Sequence variants of an antibody Fv against a Bacteroidota 8-oxo-dGTP diphosphatase

The target is 8-oxo-dGTP diphosphatase from Bacteroidota, and the binder is an antibody Fv. Residues are numbered sequentially along each chain as shown.

Target sequence: MIKVTCAVIIKNGLILAVQRNATQSNPLKWEFPGGKIENGESETDCLLREIQEELEIKVKLDQRLTPVQCNYERNPIELIPYLVTHLSGAIQLQEHIDFKWLLPEELESMDWADADLPVVQEVLNLTSENLIERRV

Starting Fv, the first template: VH: EVQLQQSGPELVKPGASVKMSCKASGYTFTDHKMNWVKQSHGKSLEWIGRILPMFDILFYNQKFKGKATLTVDKSSRTAHMELRSLTSADSALYFCVRPDEEDDNILGYWGQGTTVTVSS VL: DILLTQSPAILSVSPGERVSFSCRASQSLSFGLHWYQQRTNGSPRLVIKYASQLESGIPSRFSGSGSGTDFTLSINSVESEDIADYYCQQFHILPWTFGGGTKLEIK

This is the structural model for those sequences.
Amino acid sequence: MIKVTCAVIIKNGLILAVQRNATQSNPLKWEFPGGKIENGESETDCLLREIQEELEIKVKLDQRLTPVQCNYERNPIELIPYLVTHLSGAIQLQEHIDFKWLLPEELESMDWADADLPVVQEVLNLTSENLIERRV
Amino acid sequence: EVQLQQSGPELVKPGASVKMSCKASGYTFTDHKMNWVKQSHGKSLEWIGRILPMFDILFYNQKFKGKATLTVDKSSRTAHMELRSLTSADSALYFCVRPDEEDDNILGYWGQGTTVTVSS
Amino acid sequence: DILLTQSPAILSVSPGERVSFSCRASQSLSFGLHWYQQRTNGSPRLVIKYASQLESGIPSRFSGSGSGTDFTLSINSVESEDIADYYCQQFHILPWTFGGGTKLEIK
């Protein structure tokens, strides 16, 4: 099973979504940024590396969320999400074609990739329980 | 070969409910969303919503929220749509539709359609 | 919701003529849209994806073009088997929406 991390990046109560590029399978779907864990790499090292490579921002790790098991390109994967706080830097997209900072109530309107859908539900539960800091 | 076989025509009375089926074959049922599309007399097409069988997660077009209910039965590889509180406006041809293999933005595989006629 | 306006409602042409179908979107579609063909008593069938990409198995006489809000499906030499309704469909914003369709007739 391939292990993949993703980052639920929070900035001032907004949640970052990024858009998959047009040349990949299931193109143009929205997702949380992340990538495959490399051999010998911890989950958290992978997460920080992928955020730097894809977005060029700095974040603080807050909380591991519930892993999601699904198929990606007909291969079983485990998506391991983390809640993180944006610390500094402007988004500089390296492989995604767009990004949006979403209010919690906007999350369900996006056309998410399949594996990200359970993560969206968990994030919504956290916002309704005031576990995610809304606007400072 | 991907195939979507829909249930037969329905003649129903106003105020009743109807539940139609879409039996899938030729692929792993849980790997792809099932979409539903309404075609009214006069040919207009409307996307009703979709269900992802793997997680049982749905998205409804707001216009059909409360009217349509989407479900799946994984053991029989069958998707269902129930329409409730039927009126003459619900008389239409209803398709189940699966996306392309690698591109969920494309409605690639269509069932033959189920005709619903609401008599009044 | 994104509104797709197809025109004209009916195209009536002779065999061998070039025909064009218009679809206008209420807002810009950066990734284009899809075109479907539906013959009488048939289900819709994809012919053009992402504005200009010909679907496998569709004759090369079909082509698509356009960007932003204005999109065109063309058949460069109409054949009798092309008699159908043609629909454009956007996938940028949920709910997905279709144009009202254009009927192609042969004189």

Every structure and every ranking described here is computed, not measured, so laboratory results could differ.

The first variant carries the heavy-chain replacement K33R. Lys33 sits in CDR-H1, where it forms a salt bridge with target Asp114. The variant ranks higher than the starting Fv and becomes the template. Arg33 keeps the salt bridge with Asp114, adds one with target Asp111, and its side chain hydrogen-bonds to the backbone of target Trp112. It also lies near target Lys29, a like charge that it appears to tolerate. The likely reason for the gain is that arginine's larger charged group can serve several partners at once on this acidic patch.

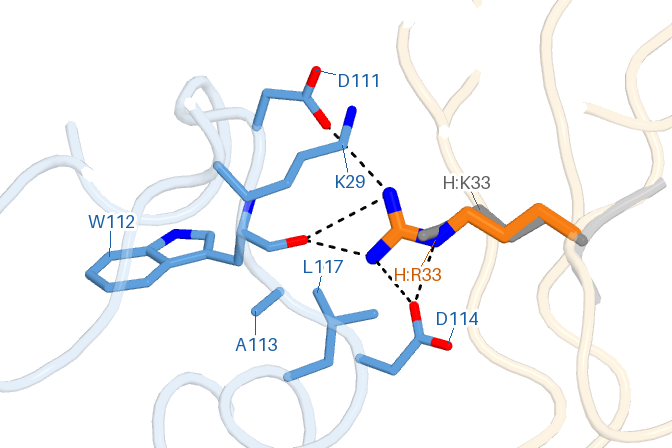
Close-up of heavy-chain K33R, with the old side chain in gray, the new one in orange and target residues Lys29, Asp111, Trp112, Ala113, Asp114 and Leu117 in blue. Only one of the repeated predictions is pictured each time, with dashes for its possible hydrogen bonds; a bond that most other predictions lack is treated as absent in the text.

The next variant combines three heavy-chain replacements, R33K + D103G + N105T. In the template, Arg33 makes the contacts just described. In CDR-H3, Asp103 packs against target Pro27, while the Asn105 side chain hydrogen-bonds to the backbone of Pro27 and to Lys29. This variant ranks far lower, and the template stays as it is. The model gives no trustworthy placement for any of the three new residues. Polar and charged contacts are probably lost, but this combination cannot show which replacement does the damage.

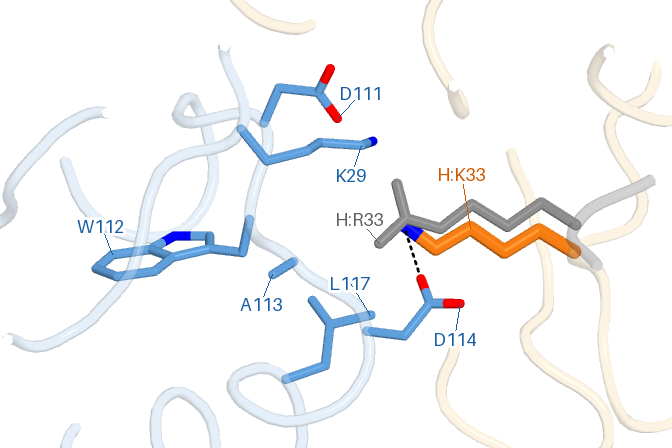
Close-up of heavy-chain R33K, with target residues Lys29, Asp111, Trp112, Ala113, Asp114 and Leu117.

A second triple variant changes CDR-H2 of the heavy chain: F55Y + I57V + F59L. Phe55 packs against target Val68, Cys70 and Pro118, Ile57 against Leu117 and Pro118, and Phe59 against Ser109. Together the replacements are expected to hurt badly, and the variant ranks far lower than the template, which is retained. Tyr55 keeps only Pro118, Val57 keeps only Leu117, and Leu59 has just a faint contact with target Glu108. Heavy-chain Met54 also loses Cys70, though light-chain Phe31 gains target Ala22. A plausible reading is that the trimmed side chains and the added hydroxyl suit this greasy surface less well, with no way to divide the blame.

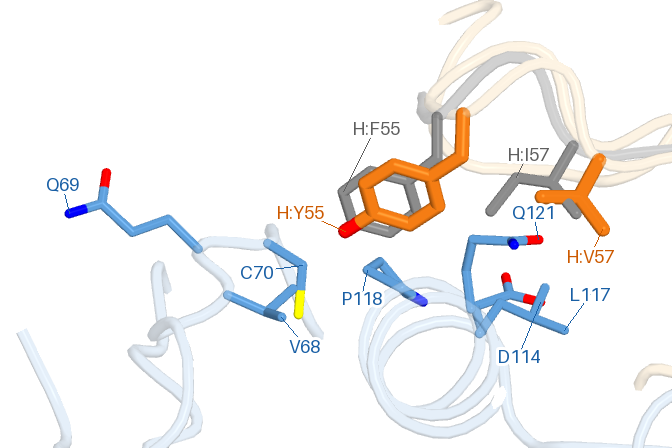
Close-up of heavy-chain F55Y and I57V, with target residues Val68, Gln69, Cys70, Asp114, Leu117, Pro118 and Gln121.

Heavy-chain position 33 changes again in the variant R33H. The template's Arg33 bridges to both Asp111 and Asp114 and bonds to the Trp112 backbone. With histidine the variant ranks far lower, so Arg33 stays. His33 retains a single hydrogen bond, to Asp114. Nearby, heavy-chain Asp104 loses its salt bridge with Lys29 and lies close to the like-charged Asp114, and Phe55 no longer packs on Cys70. Histidine is smaller than arginine and often uncharged, which probably leaves the two target aspartates poorly answered.

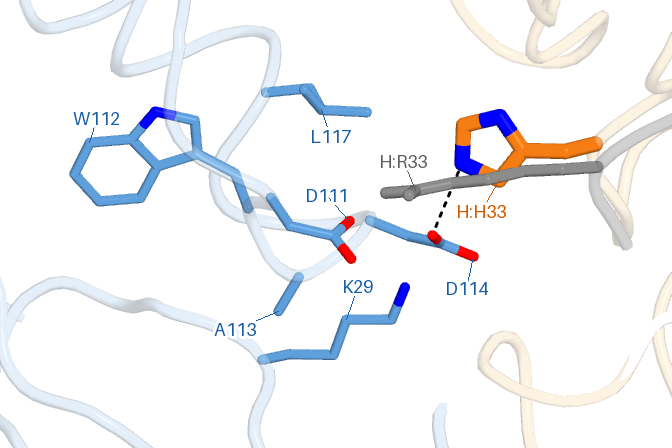
Close-up of heavy-chain R33H, with target residues Lys29, Asp111, Trp112, Ala113, Asp114 and Leu117.

The heavy-chain replacement L52W follows, in CDR-H2. Leu52 packs against target Asp114. The variant ranks far lower, and the template is unchanged. The model cannot settle on a position for Trp52. The simplest inference is one of size: the large indole seems not to fit where leucine does.

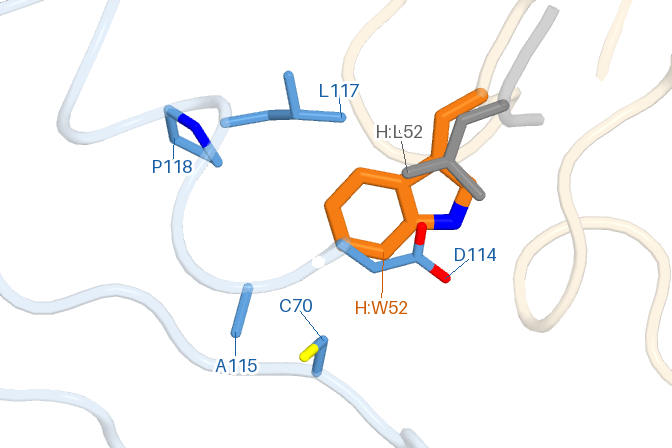
Close-up of heavy-chain L52W, with target residues Cys70, Asp114, Ala115, Leu117 and Pro118.

The variant N105T tests one of the earlier CDR-H3 replacements alone. Asn105 of the heavy chain hydrogen-bonds through its side chain to the Pro27 backbone and to Lys29. By itself the replacement is expected to hurt severely: the variant ranks far lower, and Asn105 is kept. Thr105 has no reliable modelled placement. Threonine lacks asparagine's amide group, so it probably cannot replace both bonds. This replacement alone is therefore enough for a large drop, although the shares of R33K and D103G in the earlier combination remain unknown.

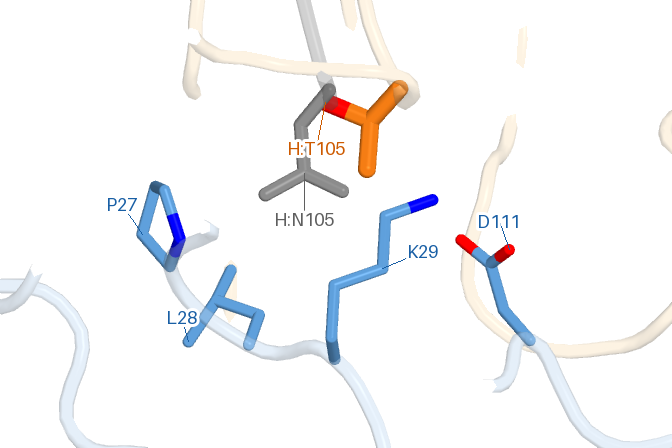
Close-up of heavy-chain N105T, with target residues Pro27, Leu28, Lys29 and Asp111.

Next to it in CDR-H3, the variant D104A removes a charge. Heavy-chain Asp104 forms a salt bridge with Lys29 and packs on it, and its backbone hydrogen-bonds to target Asn26; it also sits near the like-charged Asp111. The variant ranks lower, a plain loss rather than a drastic one, and the template holds. Ala104 makes only slight contact with Asn26 and Lys29, and the backbone pairing of heavy-chain Glu102 with Asn26 disappears, while Phe59 gains a contact with Glu108. Losing the negative partner for Lys29 is the likely cost, and it seems to outweigh any relief from Asp111.

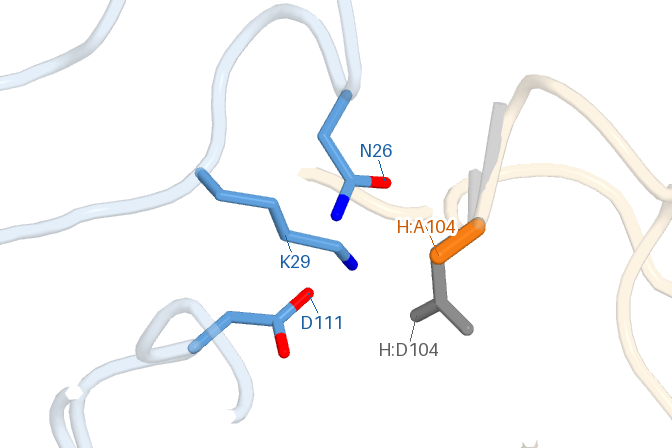
Close-up of heavy-chain D104A, with target residues Asn26, Lys29 and Asp111.

At the start of CDR-H1, the variant D31Y replaces heavy-chain Asp31, which hydrogen-bonds to target Asn71. It ranks about level with the template, so it is not carried forward. Tyr31 actually touches more: it hydrogen-bonds to the backbone of Asn71 and Glu73 and packs against Asn71, Tyr72 and Glu73, while Met54 also reaches Tyr72. The contacts do not explain why this brings no predicted gain.

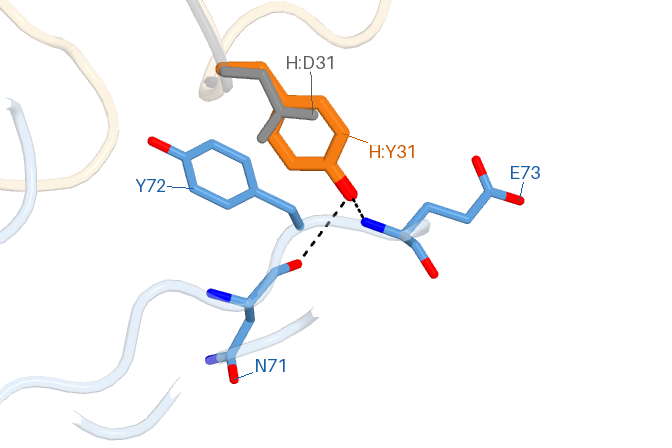
Close-up of heavy-chain D31Y, with target residues Asn71, Tyr72 and Glu73.

The following variant spans both chains: heavy-chain M54Y + heavy-chain N105T + light-chain F31Y. Met54, in CDR-H2, packs on Cys70; Asn105 makes its two hydrogen bonds; and light-chain Phe31, in CDR-L1, packs against target Leu28 and Ile97. The variant ranks far lower and is set aside. None of the three new side chains has a dependable placement. N105T alone already gives a drop of this class, so the result says little about M54Y or F31Y.

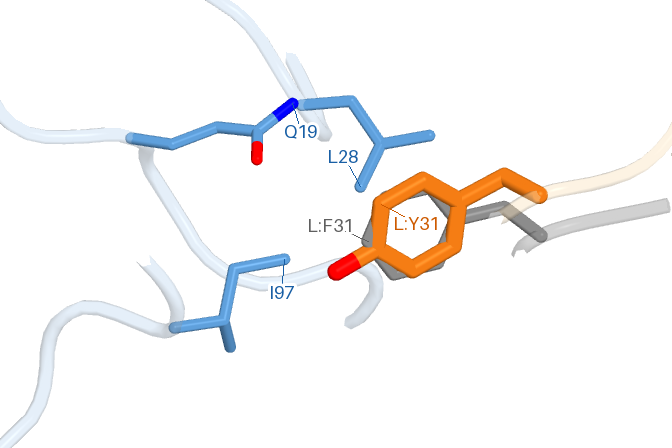
Close-up of light-chain F31Y, with target residues Gln19, Leu28 and Ile97.

The variant F55M isolates heavy-chain position 55, where Phe55 packs on Val68, Cys70 and Pro118. It ranks far lower, and Phe55 remains. The modelled pose of Met55 is not reliable. Methionine is hydrophobic too, so greasiness alone seems insufficient here; the flat aromatic ring probably matters.

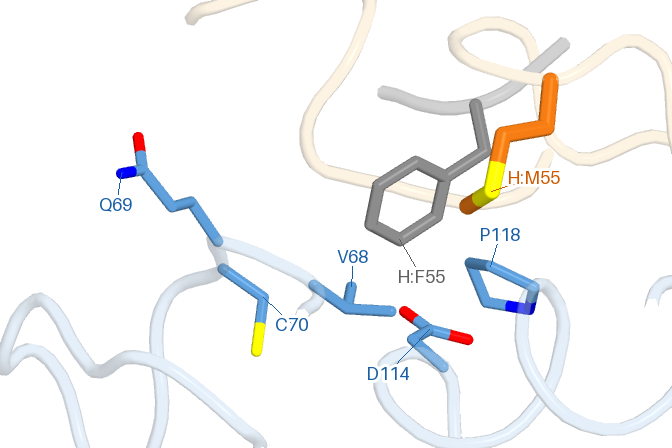
Close-up of heavy-chain F55M, with target residues Val68, Gln69, Cys70, Asp114 and Pro118.

In CDR-L2, the light-chain replacement Y50L affects a residue that only grazes target Pro27 and Leu28. Even so, the variant ranks far lower, and Tyr50 stays. Leu50 has no well-defined modelled position. Leucine lacks both the ring and the hydroxyl, but such light contacts do not account for so large a loss.

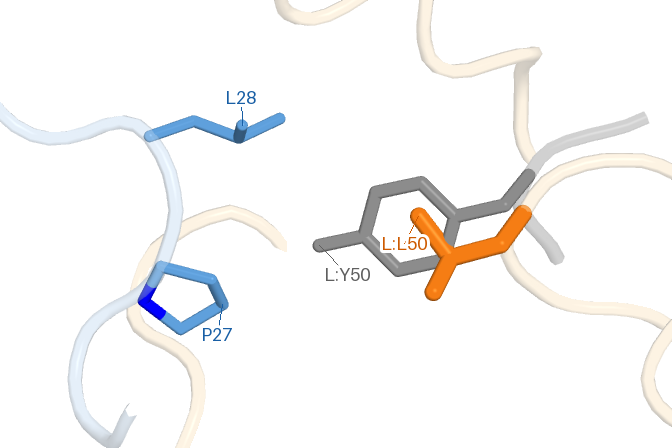
Close-up of light-chain Y50L, with target residues Pro27 and Leu28.

Another combination joins heavy-chain L58A + heavy-chain E101D + light-chain I93Q, in CDR-H2, CDR-H3 and CDR-L3. In the template, none of the three old residues holds a steady contact with the target. The variant ranks higher, and all three replacements enter the template. The new residues make no steady contact either; the one recorded gain is that heavy-chain Leu52 now also packs on Leu117. The contacts do not explain the improvement, and no single replacement can claim it.

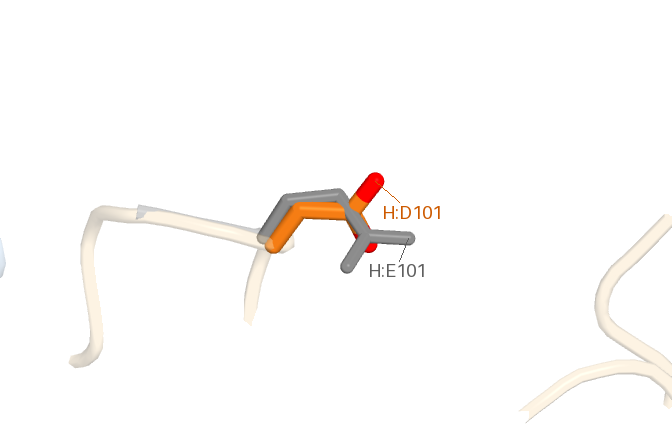
Close-up of heavy-chain E101D, where no target residue is near enough to be drawn.

The light-chain replacement S30G lies in CDR-L1, beside Phe31. Ser30 itself has no steady contact with the target. The variant ranks lower, and the serine is kept. Gly30 touches nothing either, but neighbouring Phe31 loses its packing on both Leu28 and Ile97. Glycine's extra flexibility may let the loop hold that phenylalanine less firmly.

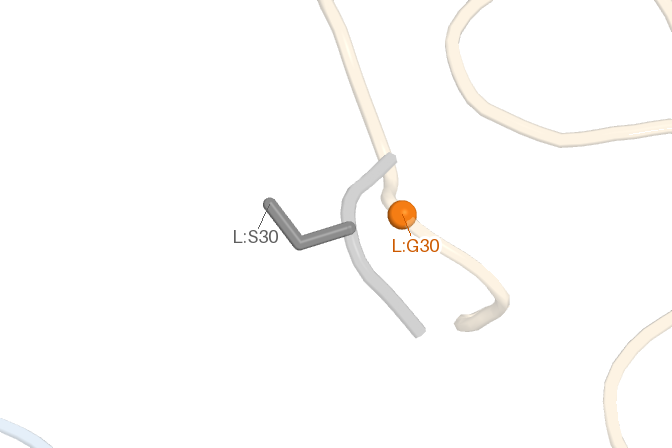
Close-up of light-chain S30G, where no target residue is near enough to be drawn.

Heavy-chain position 52 is revisited with L52G. Leu52 packs on Asp114 and Leu117. The variant ranks higher and becomes the template. Gly52 has only a marginal contact with Asp114, but Phe55 now packs on Asp114 and Ala115 as well. Arg33 gives up its salt bridges with Asp111 and Asp114 and packs on Asp114 instead. Removing the side chain probably makes room for Phe55, a benefit that appears to outweigh the lost bridges.

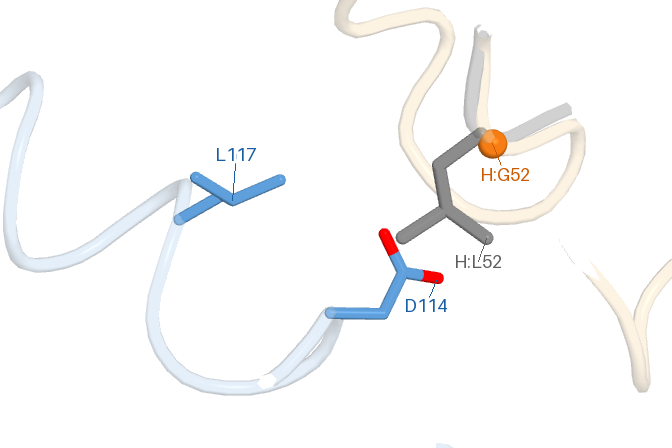
Close-up of heavy-chain L52G, with target residues Asp114 and Leu117.

The final variant is heavy-chain F55E. Phe55 packs on Val68, Cys70, Asp114, Ala115 and Pro118. The replacement is expected to hurt severely, and the variant ranks far lower. Glu55 packs only on Leu117 and Pro118 and lies near the like-charged Asp114, while Ile57 loses target Gln121. A negative charge is probably a poor match for a hydrophobic patch edged by an aspartate.

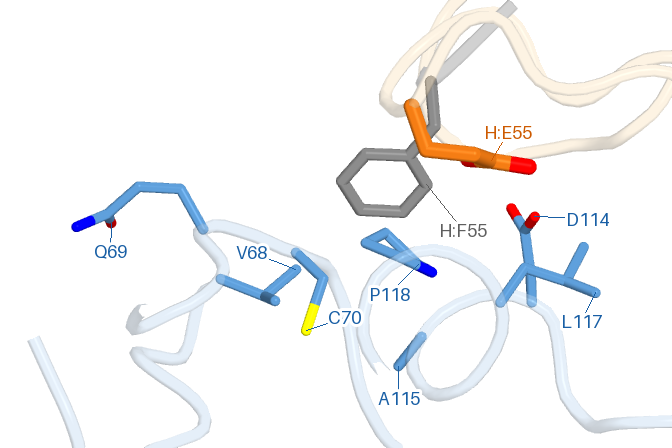
Close-up of heavy-chain F55E, with target residues Val68, Gln69, Cys70, Asp114, Ala115, Leu117 and Pro118.

The best design is therefore the L52G template, which carries heavy-chain K33R + L52G + L58A + E101D and light-chain I93Q. It ranks far higher than the starting Fv, and its modelled interface is confident.

Final Fv: VH: EVQLQQSGPELVKPGASVKMSCKASGYTFTDHRMNWVKQSHGKSLEWIGRIGPMFDIAFYNQKFKGKATLTVDKSSRTAHMELRSLTSADSALYFCVRPDDEDDNILGYWGQGTTVTVSS VL: DILLTQSPAILSVSPGERVSFSCRASQSLSFGLHWYQQRTNGSPRLVIKYASQLESGIPSRFSGSGSGTDFTLSINSVESEDIADYYCQQFHQLPWTFGGGTKLEIK

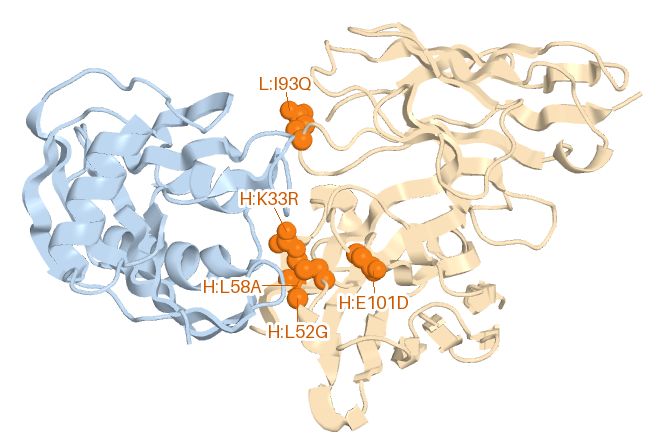
The whole final complex, with the target in pale blue, the binder in pale orange and the side chains that differ from the start as orange spheres.

Taken together, the predictions favor a binder that pairs a hydrophobic center with well-placed charges. Heavy-chain position 55 carries much of the interface and calls for phenylalanine: methionine and glutamate both fall far behind, and tyrosine does so in company with other changes. Position 52 beside it favors glycine over leucine, and tryptophan should be avoided. Position 57 appears to suit isoleucine, though valine was tried only in combination.

At heavy-chain position 33, arginine is preferred to lysine or histidine, near target Asp111 and Asp114. Its salt bridges are absent from the final model, where it still bonds to the Trp112 backbone. Around target Pro27 and Lys29, the predictions favor Asn105 for its side-chain hydrogen bonds and Asp104 for its negative charge. Heavy-chain position 31 accepts aspartate or tyrosine about equally.

On the light chain, Tyr50 is best kept although its contacts are slight, and Ser30 seems to support the packing of Phe31 on Leu28 and Ile97. The tyrosine replacement at position 31 remains unresolved, as do the separate effects of L58A, E101D and I93Q. The broad cautions are to avoid bulk at heavy-chain position 52, negative charge at position 55, and the loss of hydrogen-bonding or charged side chains facing Lys29.